Biochemist: The target is a TfoX N-terminal domain-containing protein from Puniceispirillum.

Target sequence: MHDKGLAERLTELVGDMFEMEVTYMFGGFGYLMNGNICVAIWNDMLVIRVGVEAANALMNEPHVRPFDLTGRPMKGWMMVTHDGISEDKDLQRYVDLAVFFTGSLPPKVKTRTPRKPRSRTNNKDHD

Starting binder: MSENLRKIVFYIQLKYPEALGEKFYRKVEKMIKDEEFMKKFDEMEKNGASMEEMEDYVVEWLKKQ

Backbone model:
């Protein structure tokens, strides 16, 4: 039940990057970067993994808040409401923060390859 | 599926990397069709259980599958 328009906009931004794979979440949509969740969609809201420092810097921005759907905030994760990503420049900026952070994380090995056309295979795992 | 259950499942997928595959999807589909599970979950919600308590029940149930 995710916003398909937002999913298309995310794909335009990151879909051709060799590090990125689509992951279909139950009721949602997202991209893994080297096996780590980078960005996701809840309804019409963007979910981003940006790390604690960037999350703290974002705390006073309008339309941005900690990810806490269940009342348990996840440190370093933020949600951006629809109004905060109506312009492509804003969506690009939040996605860039997530890409920068998750690109710095150790890659994760998956037990199965997703069934989607691959742009590239990550052929190196340092762990 | 109730909004609280949707939130809990989405949260589990972000928190637990093993919840990102077809196996997990099938477990959730089985869960929402399970009459005993749904009755207990709805009862917890009606009786004012916290989101933490309901999440713990969901995780426990999924682990047994």
């Amino acid at each position: 039940m995710h916003d398909k328009g937002l999913a298309e906009r995310l794909t335009e931004l990151v879909g051709d990057m060799f590090e990125m794979e689509v992951t279909y979440m139950f009721g949602g949509f997202g991209y893994l970067m080297n096996g780590n969740i980078c960005v996701a969609i809840w309804n019409d809201m963007l979910v981003i993994r940006v790390g604690v420092e960037a999350a703290n810097a974002l705390m006073n921005e309008p339309h941005v808040r900690p990810f806490d759907l269940t009342g348990r905030p996840m440190k370093g994760w933020m949600m951006v409401t629809h109004d905060g990503i109506s312009e492509d420049k804003d969506l690009q900026r939040y996605v860039d923060l997530a890409v920068f952070f998750t690109g710095s994380l150790p890659p994760k090995v998956k037990t199965r390859t997703p069934r989607k056309p691959r742009s590239r295979t990550n052929n190196k795992d340092h762990d | 599926m109730s909004e609280n259950l949707r939130k809990i499942v989405f949260y589990i997928q972000l928190k637990y990397p093993e919840a990102l595959g077809e196996k997990f999807y099938r477990k959730v589909e089985k869960m929402i069709k399970d009459e005993e599970f749904m009755k207990k979950f709805d009862e917890m919600e009606k009786n004012g259980a916290s989101m933490e308590e309901m999440e713990d029940y969901v995780v426990e149930w999924l682990k047994k599958q």

Structural biologist: Every structure and binding outcome here is computed rather than measured.

Biochemist: The first step is glutamate 55 to valine, in the binder's fourth helix. Glu55 forms a salt bridge with the target's Arg72. Would the swap change binding?

Structural biologist: No, predicted binding is essentially the same. Val55 makes no steady contact, so the bridge seems dispensable here, perhaps because the binder's Glu52 and Asp56 also pair with Arg72.

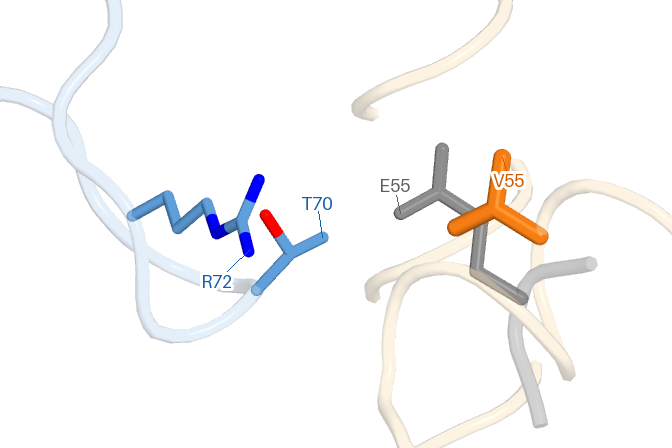
Glutamate 55 to valine near the target's Thr70 and Arg72, with the old side chain gray, the new one orange and target residues blue. Throughout, dashed lines are the polar contacts of just the one model drawn; some don't hold up in repeat predictions, and the text doesn't count them.

Biochemist: Phe10, in the binder's first helix, sits among the target's Met25, Gly28, Ile41, Trp42, Val47, Phe67 and Leu69. Is phenylalanine 10 to isoleucine deleterious?

Structural biologist: Yes, severely, the predictions say. Ile10 touches only the target's Phe26 and Trp42. A shorter, branched side chain probably cannot fill this hydrophobic pocket.

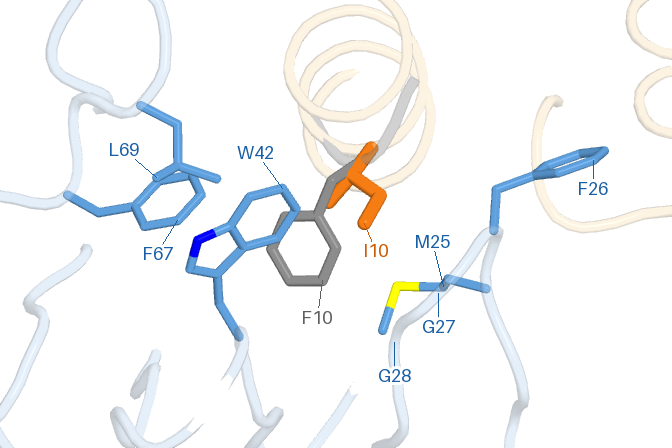
Phenylalanine 10 to isoleucine, with the target's Met25, Trp42, Phe67 and Leu69.

Biochemist: In the fourth helix, Glu52 lies against the target's Arg72 and pairs with its charge. Glutamate 52 to leucine: keep or toss?

Structural biologist: Either; computed binding is unaffected, so we stay with the starting design. Leu52 still rests on Arg72, and the lost charge seems to matter little.

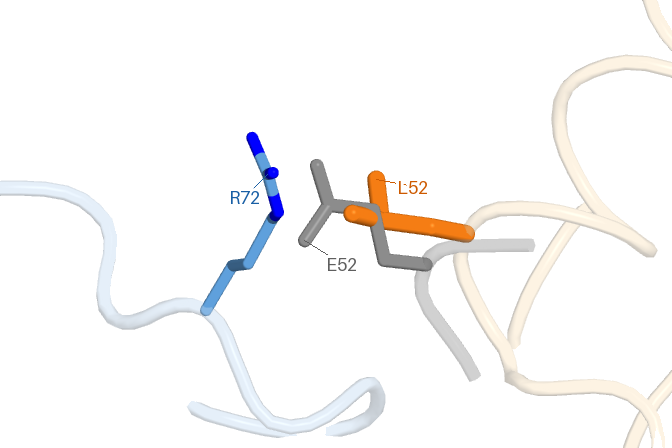
Glutamate 52 to leucine beside the target's Arg72.

Biochemist: Back to the binder's Phe10 in its pocket. What would you expect from phenylalanine 10 to tyrosine?

Structural biologist: Expect roughly unchanged binding. Tyr10 keeps the ring's contacts and hydrogen bonds to the backbone of the target's Ile41. That bond may only repay the cost of burying a hydroxyl.

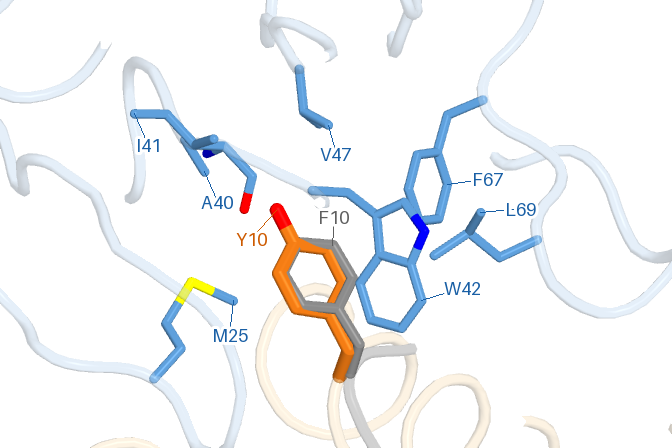
Phenylalanine 10 to tyrosine, with the target's Ile41, Trp42 and Phe67.

Biochemist: Now arginine 6 to valine with tyrosine 11 to glutamate, both in the first helix. Arg6 touches the target's Trp42 and hydrogen bonds to Asn43; Tyr11 contacts its Thr70, Arg72 and Met74. Does the modelled complex tighten or loosen?

Structural biologist: It loosens. Val6 keeps Trp42 but loses Asn43, while Glu11 hydrogen bonds to Thr70 and touches Met74 but leaves Arg72. Either swap could be responsible.

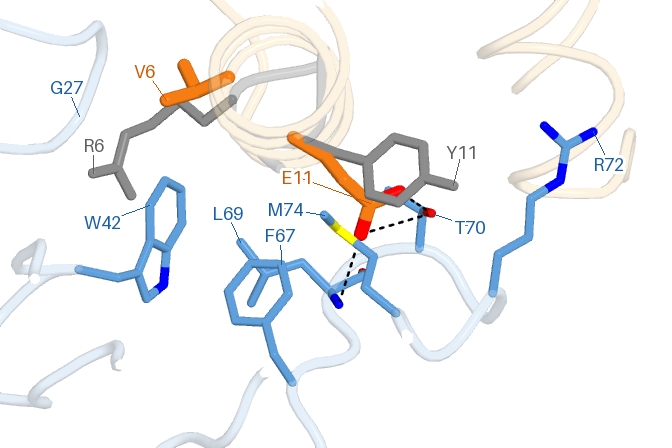
Arginine 6 to valine and tyrosine 11 to glutamate, with the target's Trp42, Thr70, Arg72 and Met74.

Biochemist: Before I order tyrosine 11 to asparagine, replacing that same ring, does it hurt binding?

Structural biologist: No, it is predicted to be neutral. Asn11 touches only the target's Thr70, so the ring appears optional in this design.

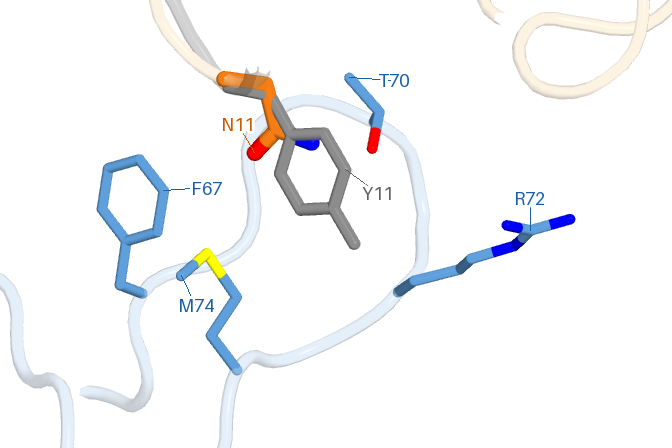
Tyrosine 11 to asparagine near the target's Thr70, Arg72 and Met74.

Biochemist: Would glutamate 52 to tyrosine, again replacing a partner of the target's Arg72, bind differently from the best design so far?

Structural biologist: Not appreciably, in the model. Tyr52 leans on Arg72 without a salt bridge, as leucine does, and the binder's Arg6 picks up the target's Met1 to no evident benefit.

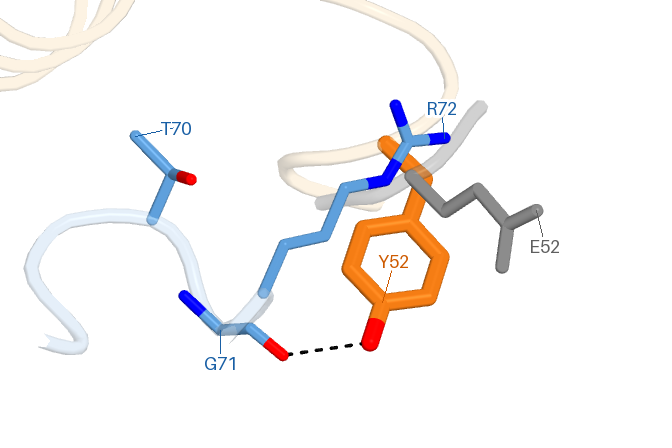
Glutamate 52 to tyrosine, with the target's Thr70, Gly71 and Arg72.

Biochemist: The binder's own Met1 touches the target's Phe26. Is methionine 1 to leucine deleterious?

Structural biologist: No, it is computed as neutral. Leu1 has no lasting contact, which suggests this chain end contributes little.

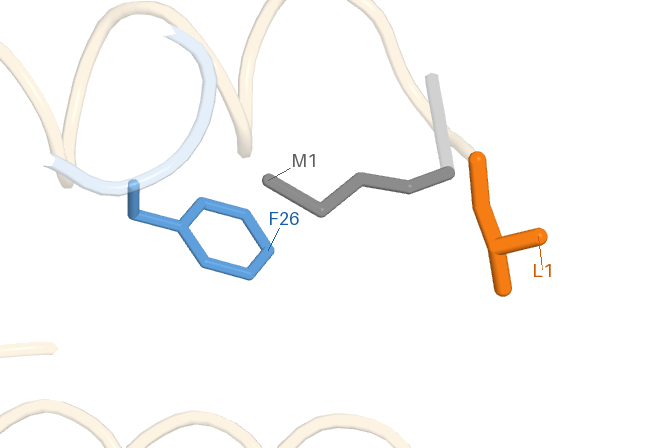
Methionine 1 to leucine near the target's Phe26.

Biochemist: In the first helix, Val9 rests on the target's Phe26, next to the pocket-filling Phe10. Valine 9 to lysine with phenylalanine 10 to tyrosine: keep or toss?

Structural biologist: Toss; predicted binding worsens sharply, and the binder cannot be placed reliably enough to read contacts. Since Tyr10 alone is tolerated, I suspect Lys9, which would put a charge against Phe26.

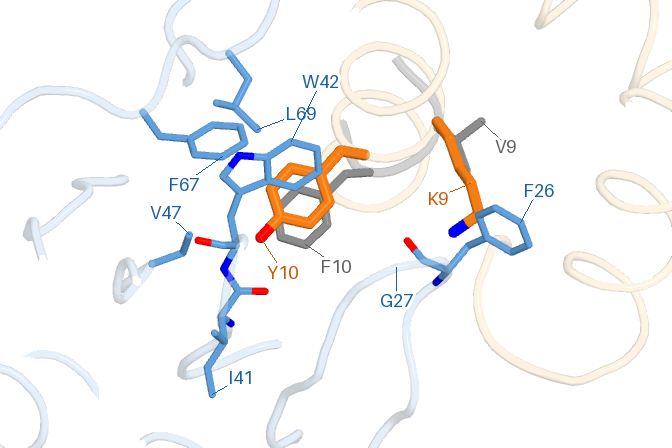
Valine 9 to lysine and phenylalanine 10 to tyrosine, overlaid on the earlier design's pose near the target's Phe26 and Trp42.

Biochemist: What would you expect from phenylalanine 10 to isoleucine with glutamate 55 to glutamine? That replaces the pocket ring and a bridge to the target's Arg72.

Structural biologist: Expect weaker binding. Ile10 reaches only the target's Met25 and Trp42, while Gln55 touches Arg72 and hydrogen bonds to Thr70. The underfilled pocket is the likely cause, though it is unclear why the loss is milder than with isoleucine alone.

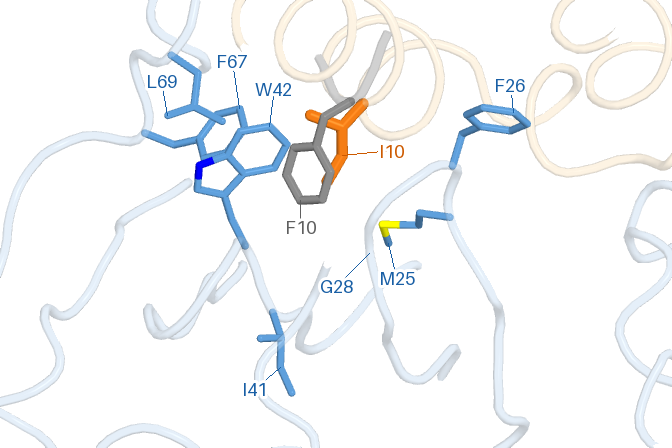
Phenylalanine 10 to isoleucine, with the target's Met25, Ile41 and Trp42.

Biochemist: Tyr25, in the binder's second helix, touches the target's Phe26 and hydrogen bonds to the backbone of its Tyr24. Does tyrosine 25 to glutamate tighten or loosen the modelled complex?

Structural biologist: Neither. Glu25 trades those contacts for a salt bridge with the target's Arg115, apparently an even exchange.

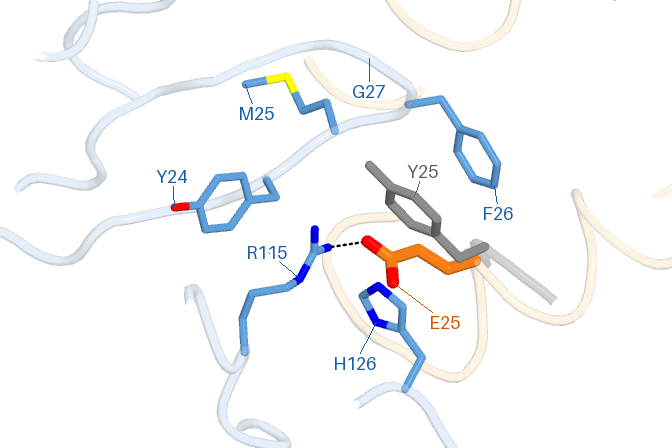
Tyrosine 25 to glutamate, with the target's Tyr24, Phe26 and Arg115.

Biochemist: In the first helix, Lys7 lies on the target's Trp42 and Leu69, and Tyr11 on its Thr70, Arg72 and Met74. Before I order lysine 7 to tyrosine with tyrosine 11 to aspartate, does that hurt?

Structural biologist: Yes, predicted binding suffers badly. Tyr7 keeps both neighbours, and Asp11 keeps only Thr70. Asparagine is tolerated with that same contact, so the fault may be the negative charge or the bulk of Tyr7; this step cannot separate them.

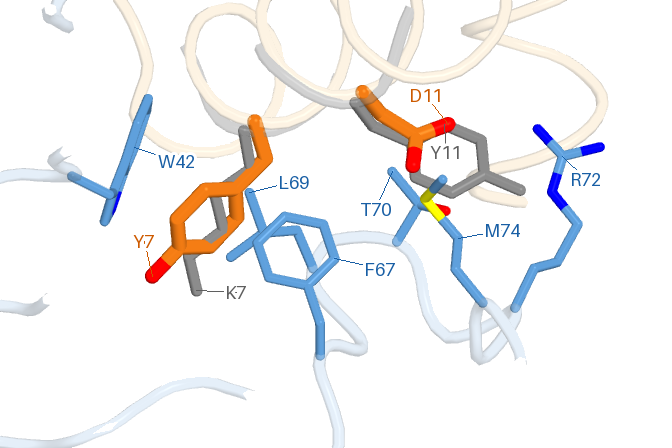
Lysine 7 to tyrosine and tyrosine 11 to aspartate, with the target's Trp42, Leu69 and Thr70.

Biochemist: Glu3, early in that helix, only grazes the target's Trp42 and Asn43. Would glutamate 3 to valine change binding?

Structural biologist: No, not in the predictions. Val3 holds no steady contact, as befits a position on the fringe.

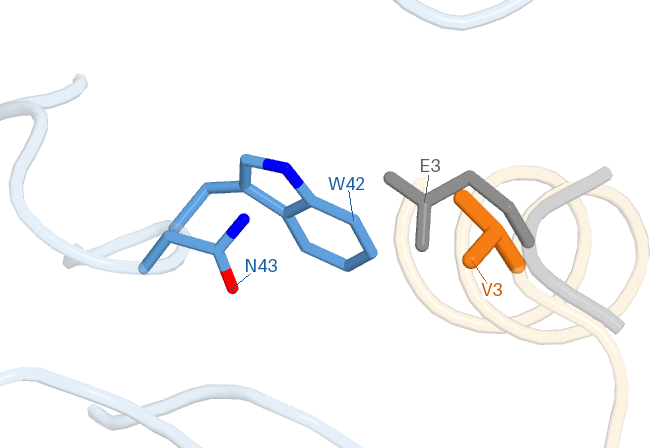
Glutamate 3 to valine near the target's Trp42 and Asn43.

Biochemist: In the fourth helix, Met51 touches the target's Thr70, and Glu52 bridges to its Arg72. Is methionine 51 to leucine with glutamate 52 to alanine deleterious?

Structural biologist: No, it is predicted to be advantageous, and this becomes the best design so far. Leu51 stays on Thr70 and Ala52 on Arg72. The binder's Tyr11 gains a hydrogen bond to the Arg72 backbone, while Lys7 loses the target's Leu69. The more compact pair may let the helix settle against this loop, but neither swap can take the credit alone.

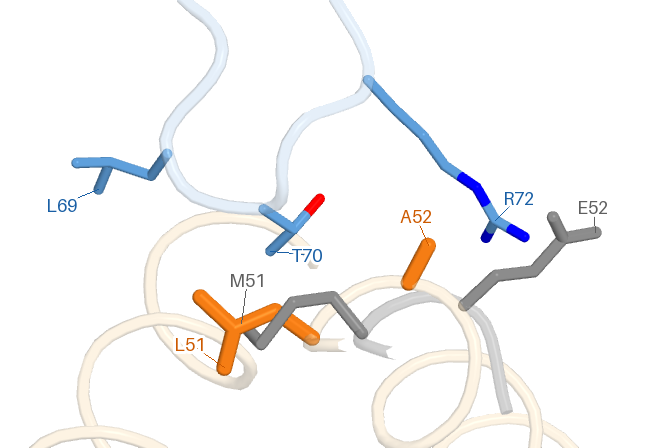
Methionine 51 to leucine and glutamate 52 to alanine, with the target's Leu69, Thr70 and Arg72.

Biochemist: With those carried forward, the binder's Lys7 touches just the target's Trp42. Lysine 7 to arginine: keep or toss?

Structural biologist: Either; modelled binding is unaffected, so lysine stays. Arg7 also reaches the target's Leu69, but the two long, positive side chains seem interchangeable.

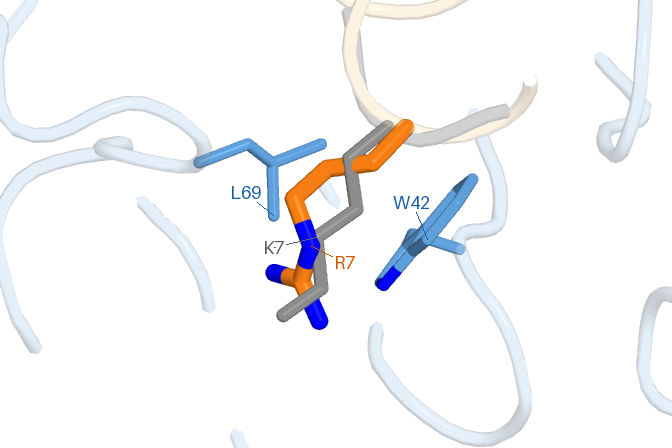
Lysine 7 to arginine, with the target's Trp42 and Leu69.

Biochemist: Leu14, in the first helix, nestles among the target's Met25, Ile37, Phe67, Met74 and Trp77. What would you expect from leucine 14 to phenylalanine?

Structural biologist: Expect stronger binding; this is now the best design so far. Phe14 keeps those neighbours and adds the target's Ala40 and Val47, probably filling hydrophobic space that leucine leaves empty. The binder's Phe10 gives up Val47 and touches the target's Gly27, whose backbone also gains a hydrogen bond from Arg6.

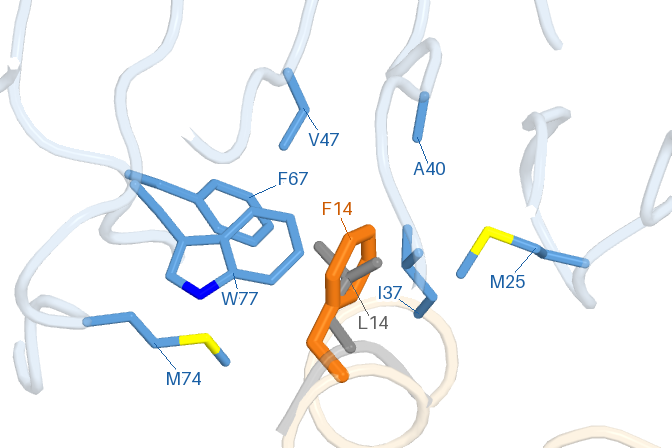
Leucine 14 to phenylalanine, with the target's Met25, Ala40, Val47, Phe67 and Trp77.

Biochemist: In this design, the binder's Glu55 hydrogen bonds to the target's Thr70 and bridges to Arg72. Does glutamate 55 to glutamine tighten or loosen the modelled complex?

Structural biologist: It loosens it. Gln55 keeps Thr70 but loses the bridge. The binder's Tyr11 shifts toward Arg72, losing the target's Asp68, Leu69 and a hydrogen bond to the Phe67 backbone. Valine is harmless in the starting design, so the charge may matter more once Glu52 is gone.

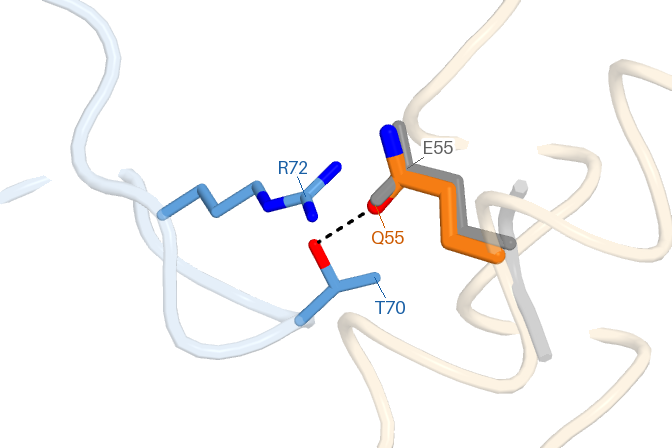
Glutamate 55 to glutamine, with the target's Thr70 and Arg72.

Biochemist: Phe14 fills its hydrophobic pocket, and the second helix's Val28 touches the target's Phe26. Before I order phenylalanine 14 to tryptophan with valine 28 to isoleucine, does that hurt?

Structural biologist: Yes, predicted binding suffers greatly. Ile28 still touches Phe26, but Trp14 loses the target's Val47, and the binder's Arg6 and Tyr11 lose their hydrogen bonds to the Gly27 and Phe67 backbones. Tryptophan may be too large and displace the helix, though Ile28 could contribute.

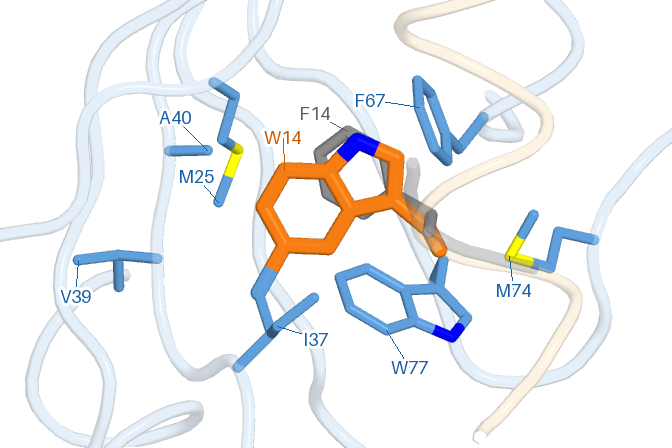
Phenylalanine 14 to tryptophan, with the target's Met25, Ile37, Phe67 and Trp77.

Biochemist: Which design comes out best overall?

Structural biologist: The one combining leucine 14 to phenylalanine, methionine 51 to leucine and glutamate 52 to alanine. It is predicted to bind far better than the start, with a confidently modelled interface.

Final binder: MSENLRKIVFYIQFKYPEALGEKFYRKVEKMIKDEEFMKKFDEMEKNGASLAEMEDYVVEWLKKQ

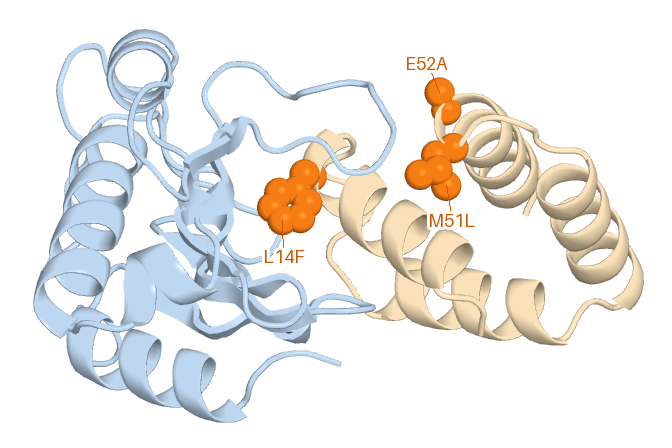
The final complex, with the target pale blue, the binder pale orange and the changed side chains as orange spheres.

Biochemist: So what does this target want from a binder?

Structural biologist: The predictions favor aromatic rings at binder positions 10 and 14, filling the hydrophobic surface around the target's Met25, Trp42, Phe67 and Trp77. Phenylalanine suits both, and tyrosine is tolerated at 10. Against the target's Thr70 and Arg72, they favor Leu51 and Ala52 together, with Glu55 retained. The binder's Arg6 and Tyr11 add hydrogen bonds, Val9 covers the target's Phe26, and positions 1, 3 and 25 look forgiving.

Avoid isoleucine at 10. Be wary of lysine at 9, acids at 11 and tryptophan at 14, although each of those appears only alongside another swap.